Side-chain substitutions in a minibinder against mouse ephrin-A1

The surface of mouse ephrin-A1 covered by this binder had two parts: a group of strands bearing an exposed tryptophan and tyrosine among charged residues, and a largely hydrophobic loop. The binder, a 76-residue miniprotein, laid its first helix along the strands and met the loop with all three helices. Every structure and binding outcome described here was computed, and no binder was made or tested.

Target sequence: ADRHIVFWNSSNPKFREEDYTVHVQLNDYLDIICPHYEDDSVADAAMERYTLYMVEHQEYVACQPQSKDQVRWNCNRPSAKHGPEKLSEKFQRFTPFILGKEFKEGHSYYYISKPIYHQESQCLKLKVTVNGKITHNPQAHVNPQEKRLQADDPEVQVLHSIGYS

Starting binder sequence: QLRFRSEEDEYNFLVHFQNYQLLGPSFSFEQEERSLEQQHRRYRGLPGEDGRRFLENHRSARRALRQFRREMRRRQ

Here is the predicted structure of the unmutated complex.
Amino acid sequence: ADRHIVFWNSSNPKFREEDYTVHVQLNDYLDIICPHYEDDSVADAAMERYTLYMVEHQEYVACQPQSKDQVRWNCNRPSAKHGPEKLSEKFQRFTPFILGKEFKEGHSYYYISKPIYHQESQCLKLKVTVNGKITHNPQAHVNPQEKRLQADDPEVQVLHSIGYS
Amino acid sequence: QLRFRSEEDEYNFLVHFQNYQLLGPSFSFEQEERSLEQQHRRYRGLPGEDGRRFLENHRSARRALRQFRREMRRRQ
């Protein structure tokens, strides 16, 4: 599984593109990195702070969330001692969390933000596309008879055992 | 300062923390445990690689909940 990184701030030139898109595979991770300032070169009132929303396509186009239920994270600690805060997503099909989000191959998902205190005229928004196998006949899928031989370490939590696949 | 054995454990710990923040006064460790079990029952019949991946992830989420519970006690 790969890890993708997006720096969520107005100085990131990717947000000036019409359709900033990150392509992920199923079970990849995405880190959305909140703004962070390590020194006093930026006045506190000028520090960027955002509410992040996961929204549908129409809210993404409008850059306008419909409700507080769409809040995904708050980037509201730009001077945190231990470094930037982040929202981490895993693009998994089935989640063990009843409140979690589930993702499908071939679908796109949308994030937008609203500034908390600072002025921001630019809409910061992101499209994430979960890649998948789409043929010219979308119902044709991989052959289910192929079975990957399992080659795994028997376990990480038991220190007595030998890591062997 | 916290250490995790895998990216999945780290992610699942962060999700428990997010649920704690989201649910506020309604959060309880007992309810989080029941919710994990509810999802386990929902998906325990998944076949093949989806089933194996889900079960490993569910075990990770339970480990992460225990770790999160310990961290919250330490902060008291």

Each step introduced substitutions into the best binder so far, called the reference, and was compared with it.

The first step changed histidine 16 to tyrosine in helix 1, where the histidine rested against target Phe97. Predicted binding was judged better, and the variant became the reference. Tyr16 kept the same partner, perhaps giving it a broader aromatic surface. The binder also shifted, its Gln18 and Ser35 gaining hydrogen bonds to the target backbone, so the benefit may have been partly indirect.

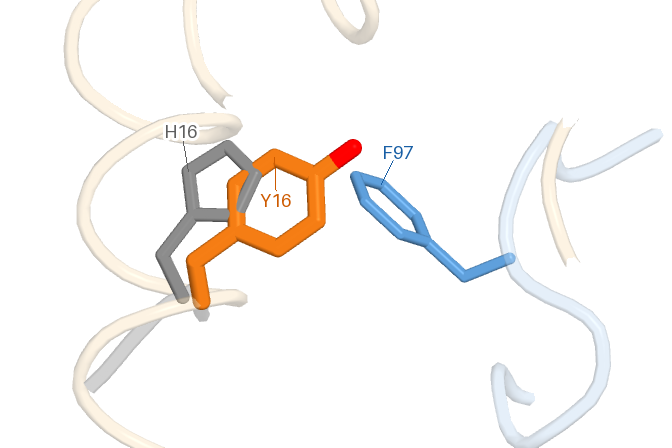
Histidine 16 to tyrosine beside target Phe97, with the old side chain gray, the new one orange and the target blue. The close-ups each come from a single predicted structure, whose polar contacts are dashed; only those that persist from model to model count as bonds in the text.

Serine 35 to glycine, in helix 2, removed a side chain that touched target Ile98 and hydrogen-bonded to its backbone. The binder's modeled hold was slightly stronger, and the substitution was kept. Gly35 only grazed target Pro96 and Ile98, so the contacts did not explain the gain.

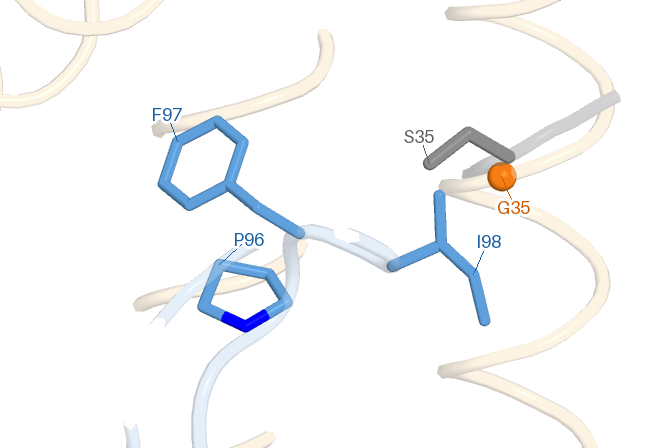
Serine 35 to glycine beside target Pro96, Phe97 and Ile98.

Phenylalanine 17 to tyrosine altered a helix 1 residue that had no consistent target partner in the reference. As modeled, it appeared to leave binding unaffected and was set aside. Tyr17 merely brushed target Arg77 and Glu85, suggesting that the added hydroxyl found little to do.

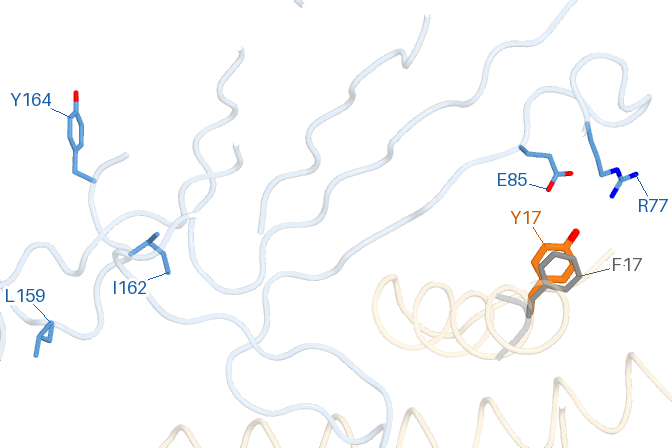
Phenylalanine 17 to tyrosine, with target residues including Arg77 and Glu85.

Phenylalanine 54 to valine, in helix 3, replaced a ring lying against target Phe94 and Pro96. Predicted engagement persisted essentially unchanged, and the reference stood. Val54 retained only the contact with Phe94, so a smaller hydrophobic group apparently sufficed.

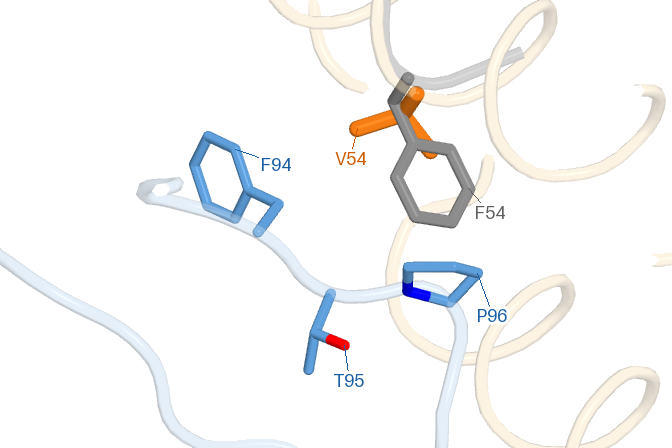
Phenylalanine 54 to valine beside target Phe94, Thr95 and Pro96.

The next step combined asparagine 19 to glutamate, leucine 22 to arginine and glutamine 39 to serine. Asn19 had no regular partner, and Leu22 touched target Arg72 and Trp73. Gln39, in helix 2, lay along target Pro96, Phe97 and Ile98 and hydrogen-bonded to the backbone of Thr95. Together the substitutions reduced predicted binding and were dropped. Glu19 stayed free, Arg22 kept only target Trp73, and Ser39 reached only target Pro96, bonding to its backbone. Thinner coverage of the loop was a plausible cause, although no substitution was isolated.

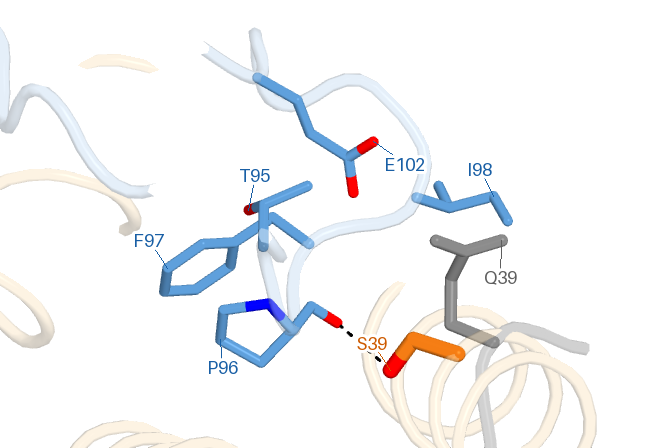
Glutamine 39 to serine beside target Thr95 to Ile98 and Glu102.

Tyrosine 20 to asparagine changed a helix 1 residue with no lasting target contact. The computed complex was about as tight as before, and the reference was retained. Asn20 also found no partner, consistent with a position outside the interface.

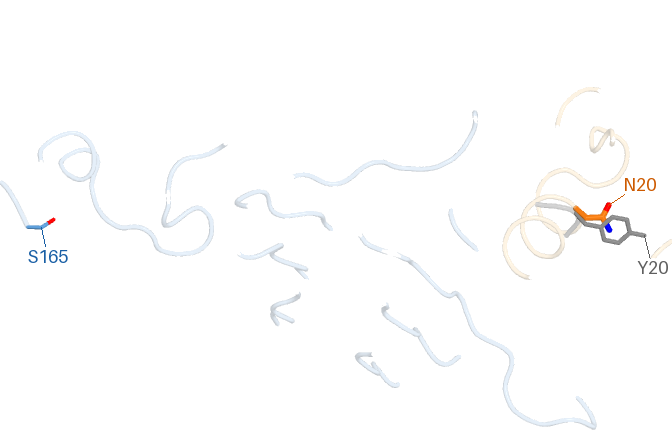
Tyrosine 20 to asparagine, with target Ser165.

Glutamine 18 to aspartate shortened a helix 1 side chain that leaned on target Trp73 and hydrogen-bonded to the backbone of target Ser88. Predicted binding was judged slightly worse, and glutamine stayed. Asp18 lost the bond and scarcely reached target Arg72 and Trp73, while binder Gln21 and Leu22 also parted from Trp73. Aspartate was probably too short for this site.

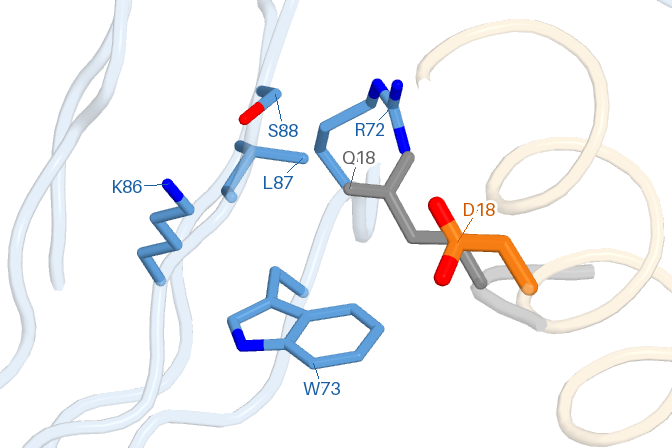
Glutamine 18 to aspartate near target Arg72, Trp73 and Ser88.

Tyrosine 43 to methionine, in helix 2, replaced a residue that touched target Phe94 and hydrogen-bonded to target Glu102. The binder's predicted hold was about the same, so the reference remained. In a shifted pose, Met43 kept Phe94 but lost Glu102, and the binder's amino terminus gained contacts with target Glu155, Gln157 and Val158. Either the hydrogen bond mattered little or these contacts may have compensated.

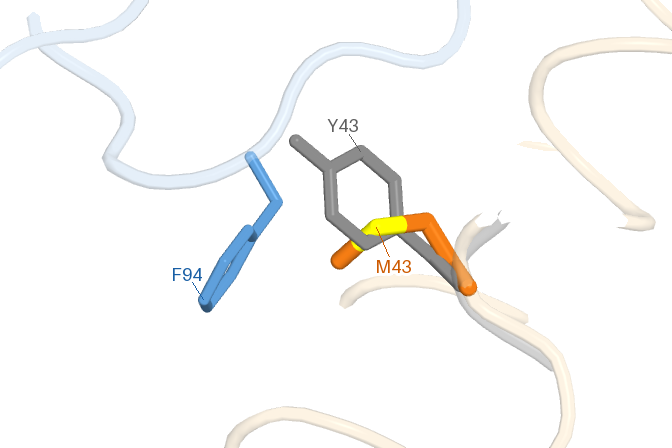
Tyrosine 43 to methionine beside target Phe94, with the old binder superimposed on the new pose.

Tyrosine 11 to histidine, glutamine 18 to arginine and glutamine 21 to arginine were then made together in helix 1. Tyr11 lay against target Tyr29, Ser88, Glu89 and Lys90, bonding to the Lys90 backbone, and both glutamines touched target Trp73. In the model, the combination appeared to enhance binding slightly, and it became the reference. His11 kept the same neighbors but hydrogen-bonded to target Ser88. Both arginines lay on Trp73, and Arg21 formed a salt bridge with target Glu85. These interactions may have outweighed the repulsion of Arg18 by target Arg72 and of Arg21 by target Arg77, but no single substitution could be credited.

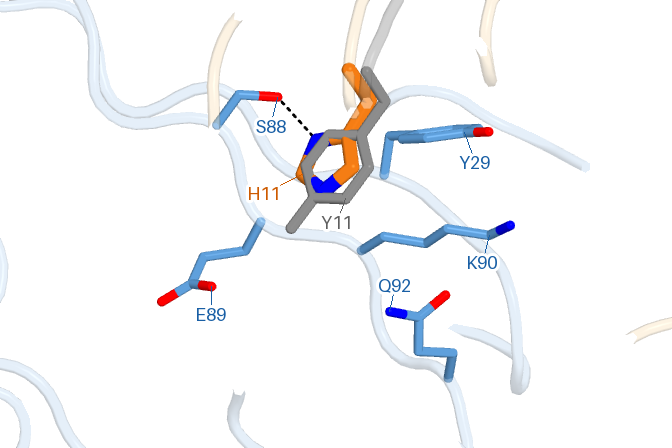
Tyrosine 11 to histidine among target Tyr29, Ser88, Glu89, Lys90 and Gln92.

Valine 15 to tryptophan enlarged a helix 1 residue touching target Phe97. Modeled engagement remained much as it was, and valine was retained. Trp15 met the same ring, and its extra bulk seemed to be accommodated without benefit.

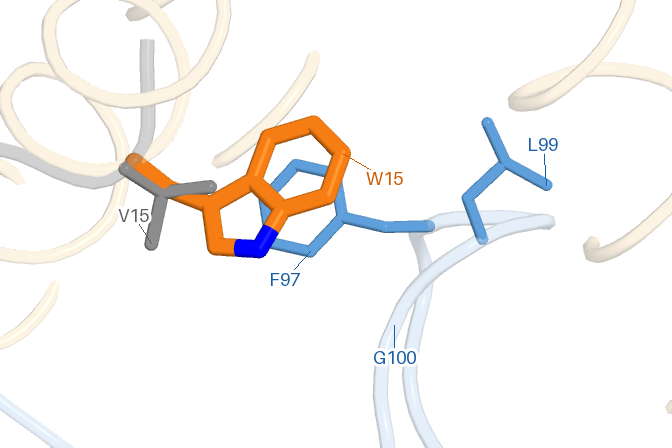
Valine 15 to tryptophan near target Phe97, Leu99 and Gly100.

Another step joined histidine 11 to lysine, valine 15 to isoleucine and arginine 53 to leucine. His11 occupied its site on the strands, Val15 touched target Phe97, and Arg53, in helix 3, touched target Asn27. The set greatly reduced predicted binding and was discarded. Lys11 kept target Tyr29 and formed a salt bridge with target Asp31, but left the Ser88 to Lys90 strand and approached the positive charge of target Lys86. Ile15 still met Phe97, whereas Leu53 hardly reached Asn27. Losing the ring at position 11 was a likely contributor, though its effect was not separated from the others.

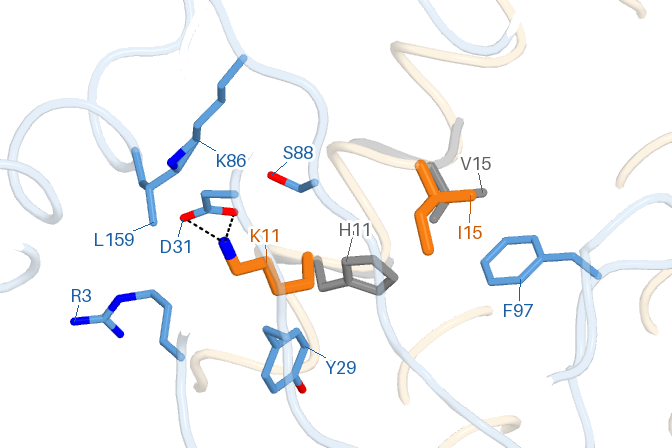
Histidine 11 to lysine and valine 15 to isoleucine near target Tyr29, Asp31, Lys86 and Phe97, with the old binder superimposed on the new pose.

Glutamine 39 to tryptophan replaced the residue spanning target Thr95 to Ile98. The predicted complex was likely no tighter or looser, and the reference stood. Trp39 covered target Thr95, Pro96 and Phe97 and hydrogen-bonded to the Phe97 backbone, suggesting that either side chain could both span the loop and bond to it.

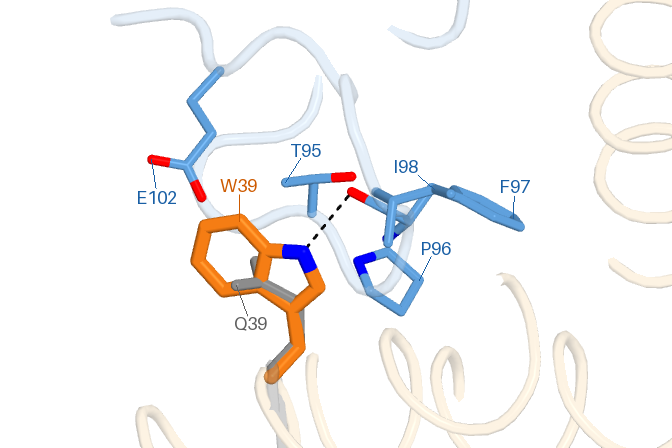
Glutamine 39 to tryptophan beside target Thr95 to Ile98, with the old binder superimposed on the new pose.

Arginine 21 to tryptophan exchanged the residue that touched target Trp73 and Arg77 and paired with target Glu85. Predicted binding was judged worse, and arginine stayed. Trp21 kept Trp73 and reached target Val158 and Ile162, but the pose moved and binder His11 lost its bond to target Ser88. The new hydrophobic contacts apparently did not repay that disturbance and the missing salt bridge.

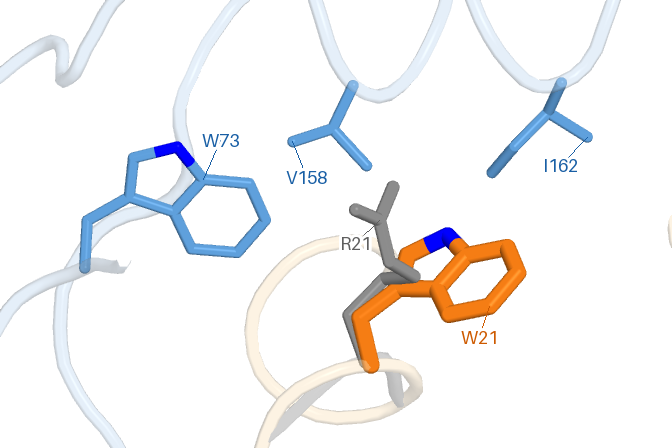
Arginine 21 to tryptophan near target Trp73, Val158 and Ile162, with the old binder superimposed on the new pose.

Glutamate 8 to valine, aspartate 50 to glutamate and phenylalanine 54 to glutamine came together. Glu8, in helix 1, made a salt bridge with target Lys90 and a backbone hydrogen bond to target Tyr29. In helix 3, Asp50 and Phe54 touched target Phe94, and Phe54 also met target Pro96. The binder's computed hold was weaker, and none was kept. In a shifted pose, Val8 lost its predecessor's polar interactions. Glu50 and Gln54 stayed on Phe94, but Glu50 neared the negative charge of target Glu155, and Gln54 lost Pro96. Any of these changes could have contributed.

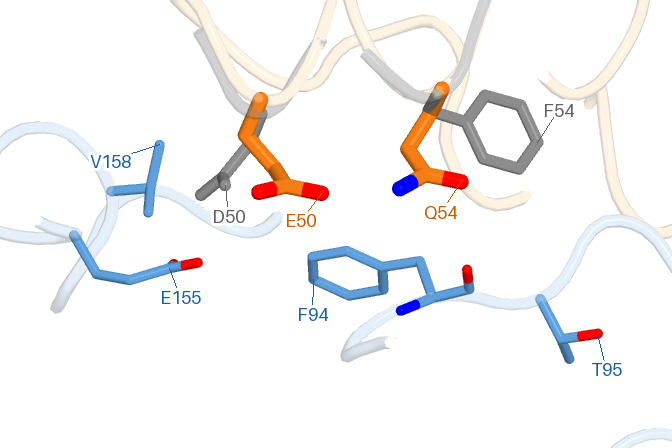
Aspartate 50 to glutamate and phenylalanine 54 to glutamine near target Phe94, Thr95, Glu155 and Val158, with the old binder superimposed on the new pose.

Arginine 69 to glutamate reversed a helix 3 charge that had no persistent target partner. It appeared to leave modeled binding unaffected and was not adopted. Glu69 likewise made no stable contact, presumably lying too far away to matter.

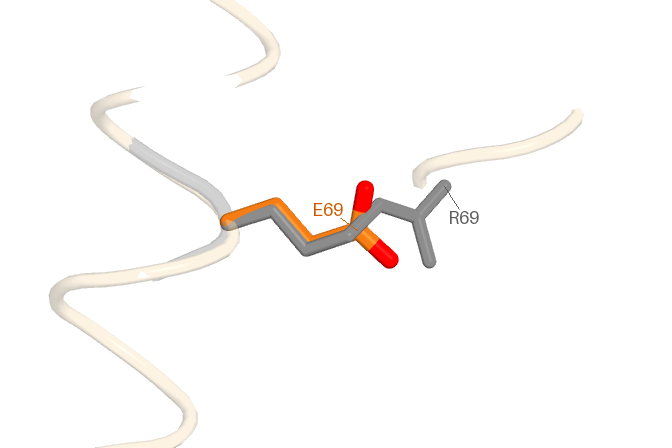
Arginine 69 to glutamate, with the old binder superimposed on the new pose and no target residue near enough to show.

The best design therefore carried tyrosine 11 to histidine, histidine 16 to tyrosine, glutamine 18 to arginine, glutamine 21 to arginine and serine 35 to glycine. Its predicted binding was far better than that of the starting binder, and its interface was modeled with confidence.

Final binder sequence: QLRFRSEEDEHNFLVYFRNYRLLGPSFSFEQEERGLEQQHRRYRGLPGEDGRRFLENHRSARRALRQFRREMRRRQ

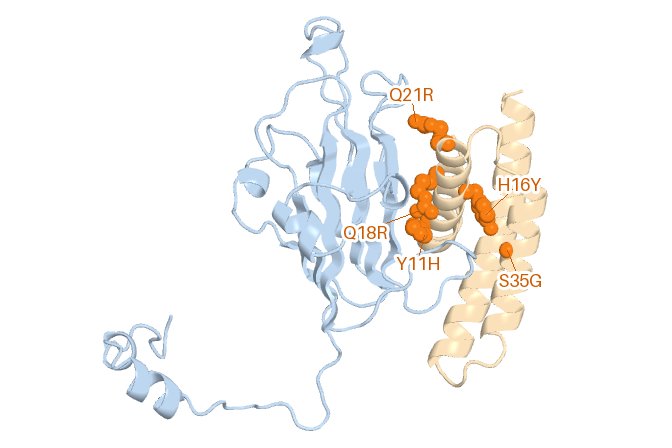
The final complex, with the target pale blue, the binder pale orange and the side chains that differ from the start as orange spheres.

On the target's strands, the predictions favored a binder with a hydrogen-bonding ring at position 11, glutamates at 7 and 8 facing target Arg3 and Lys90, and long polar side chains at 18 and 21 across target Trp73, with Arg21 reaching target Glu85. On the loop, they favored tyrosine at 16 and a hydrophobic residue at 15 against target Phe97, glycine at 35 by a small margin, a large hydrogen-bonding side chain at 39, and hydrophobic groups at 43 and 54 beside target Phe94. They disfavored aspartate at 18, mildly, and tryptophan at 21. Valine at 8, lysine at 11, serine at 39 and glutamine at 54 also merited caution, although each was examined only alongside other substitutions.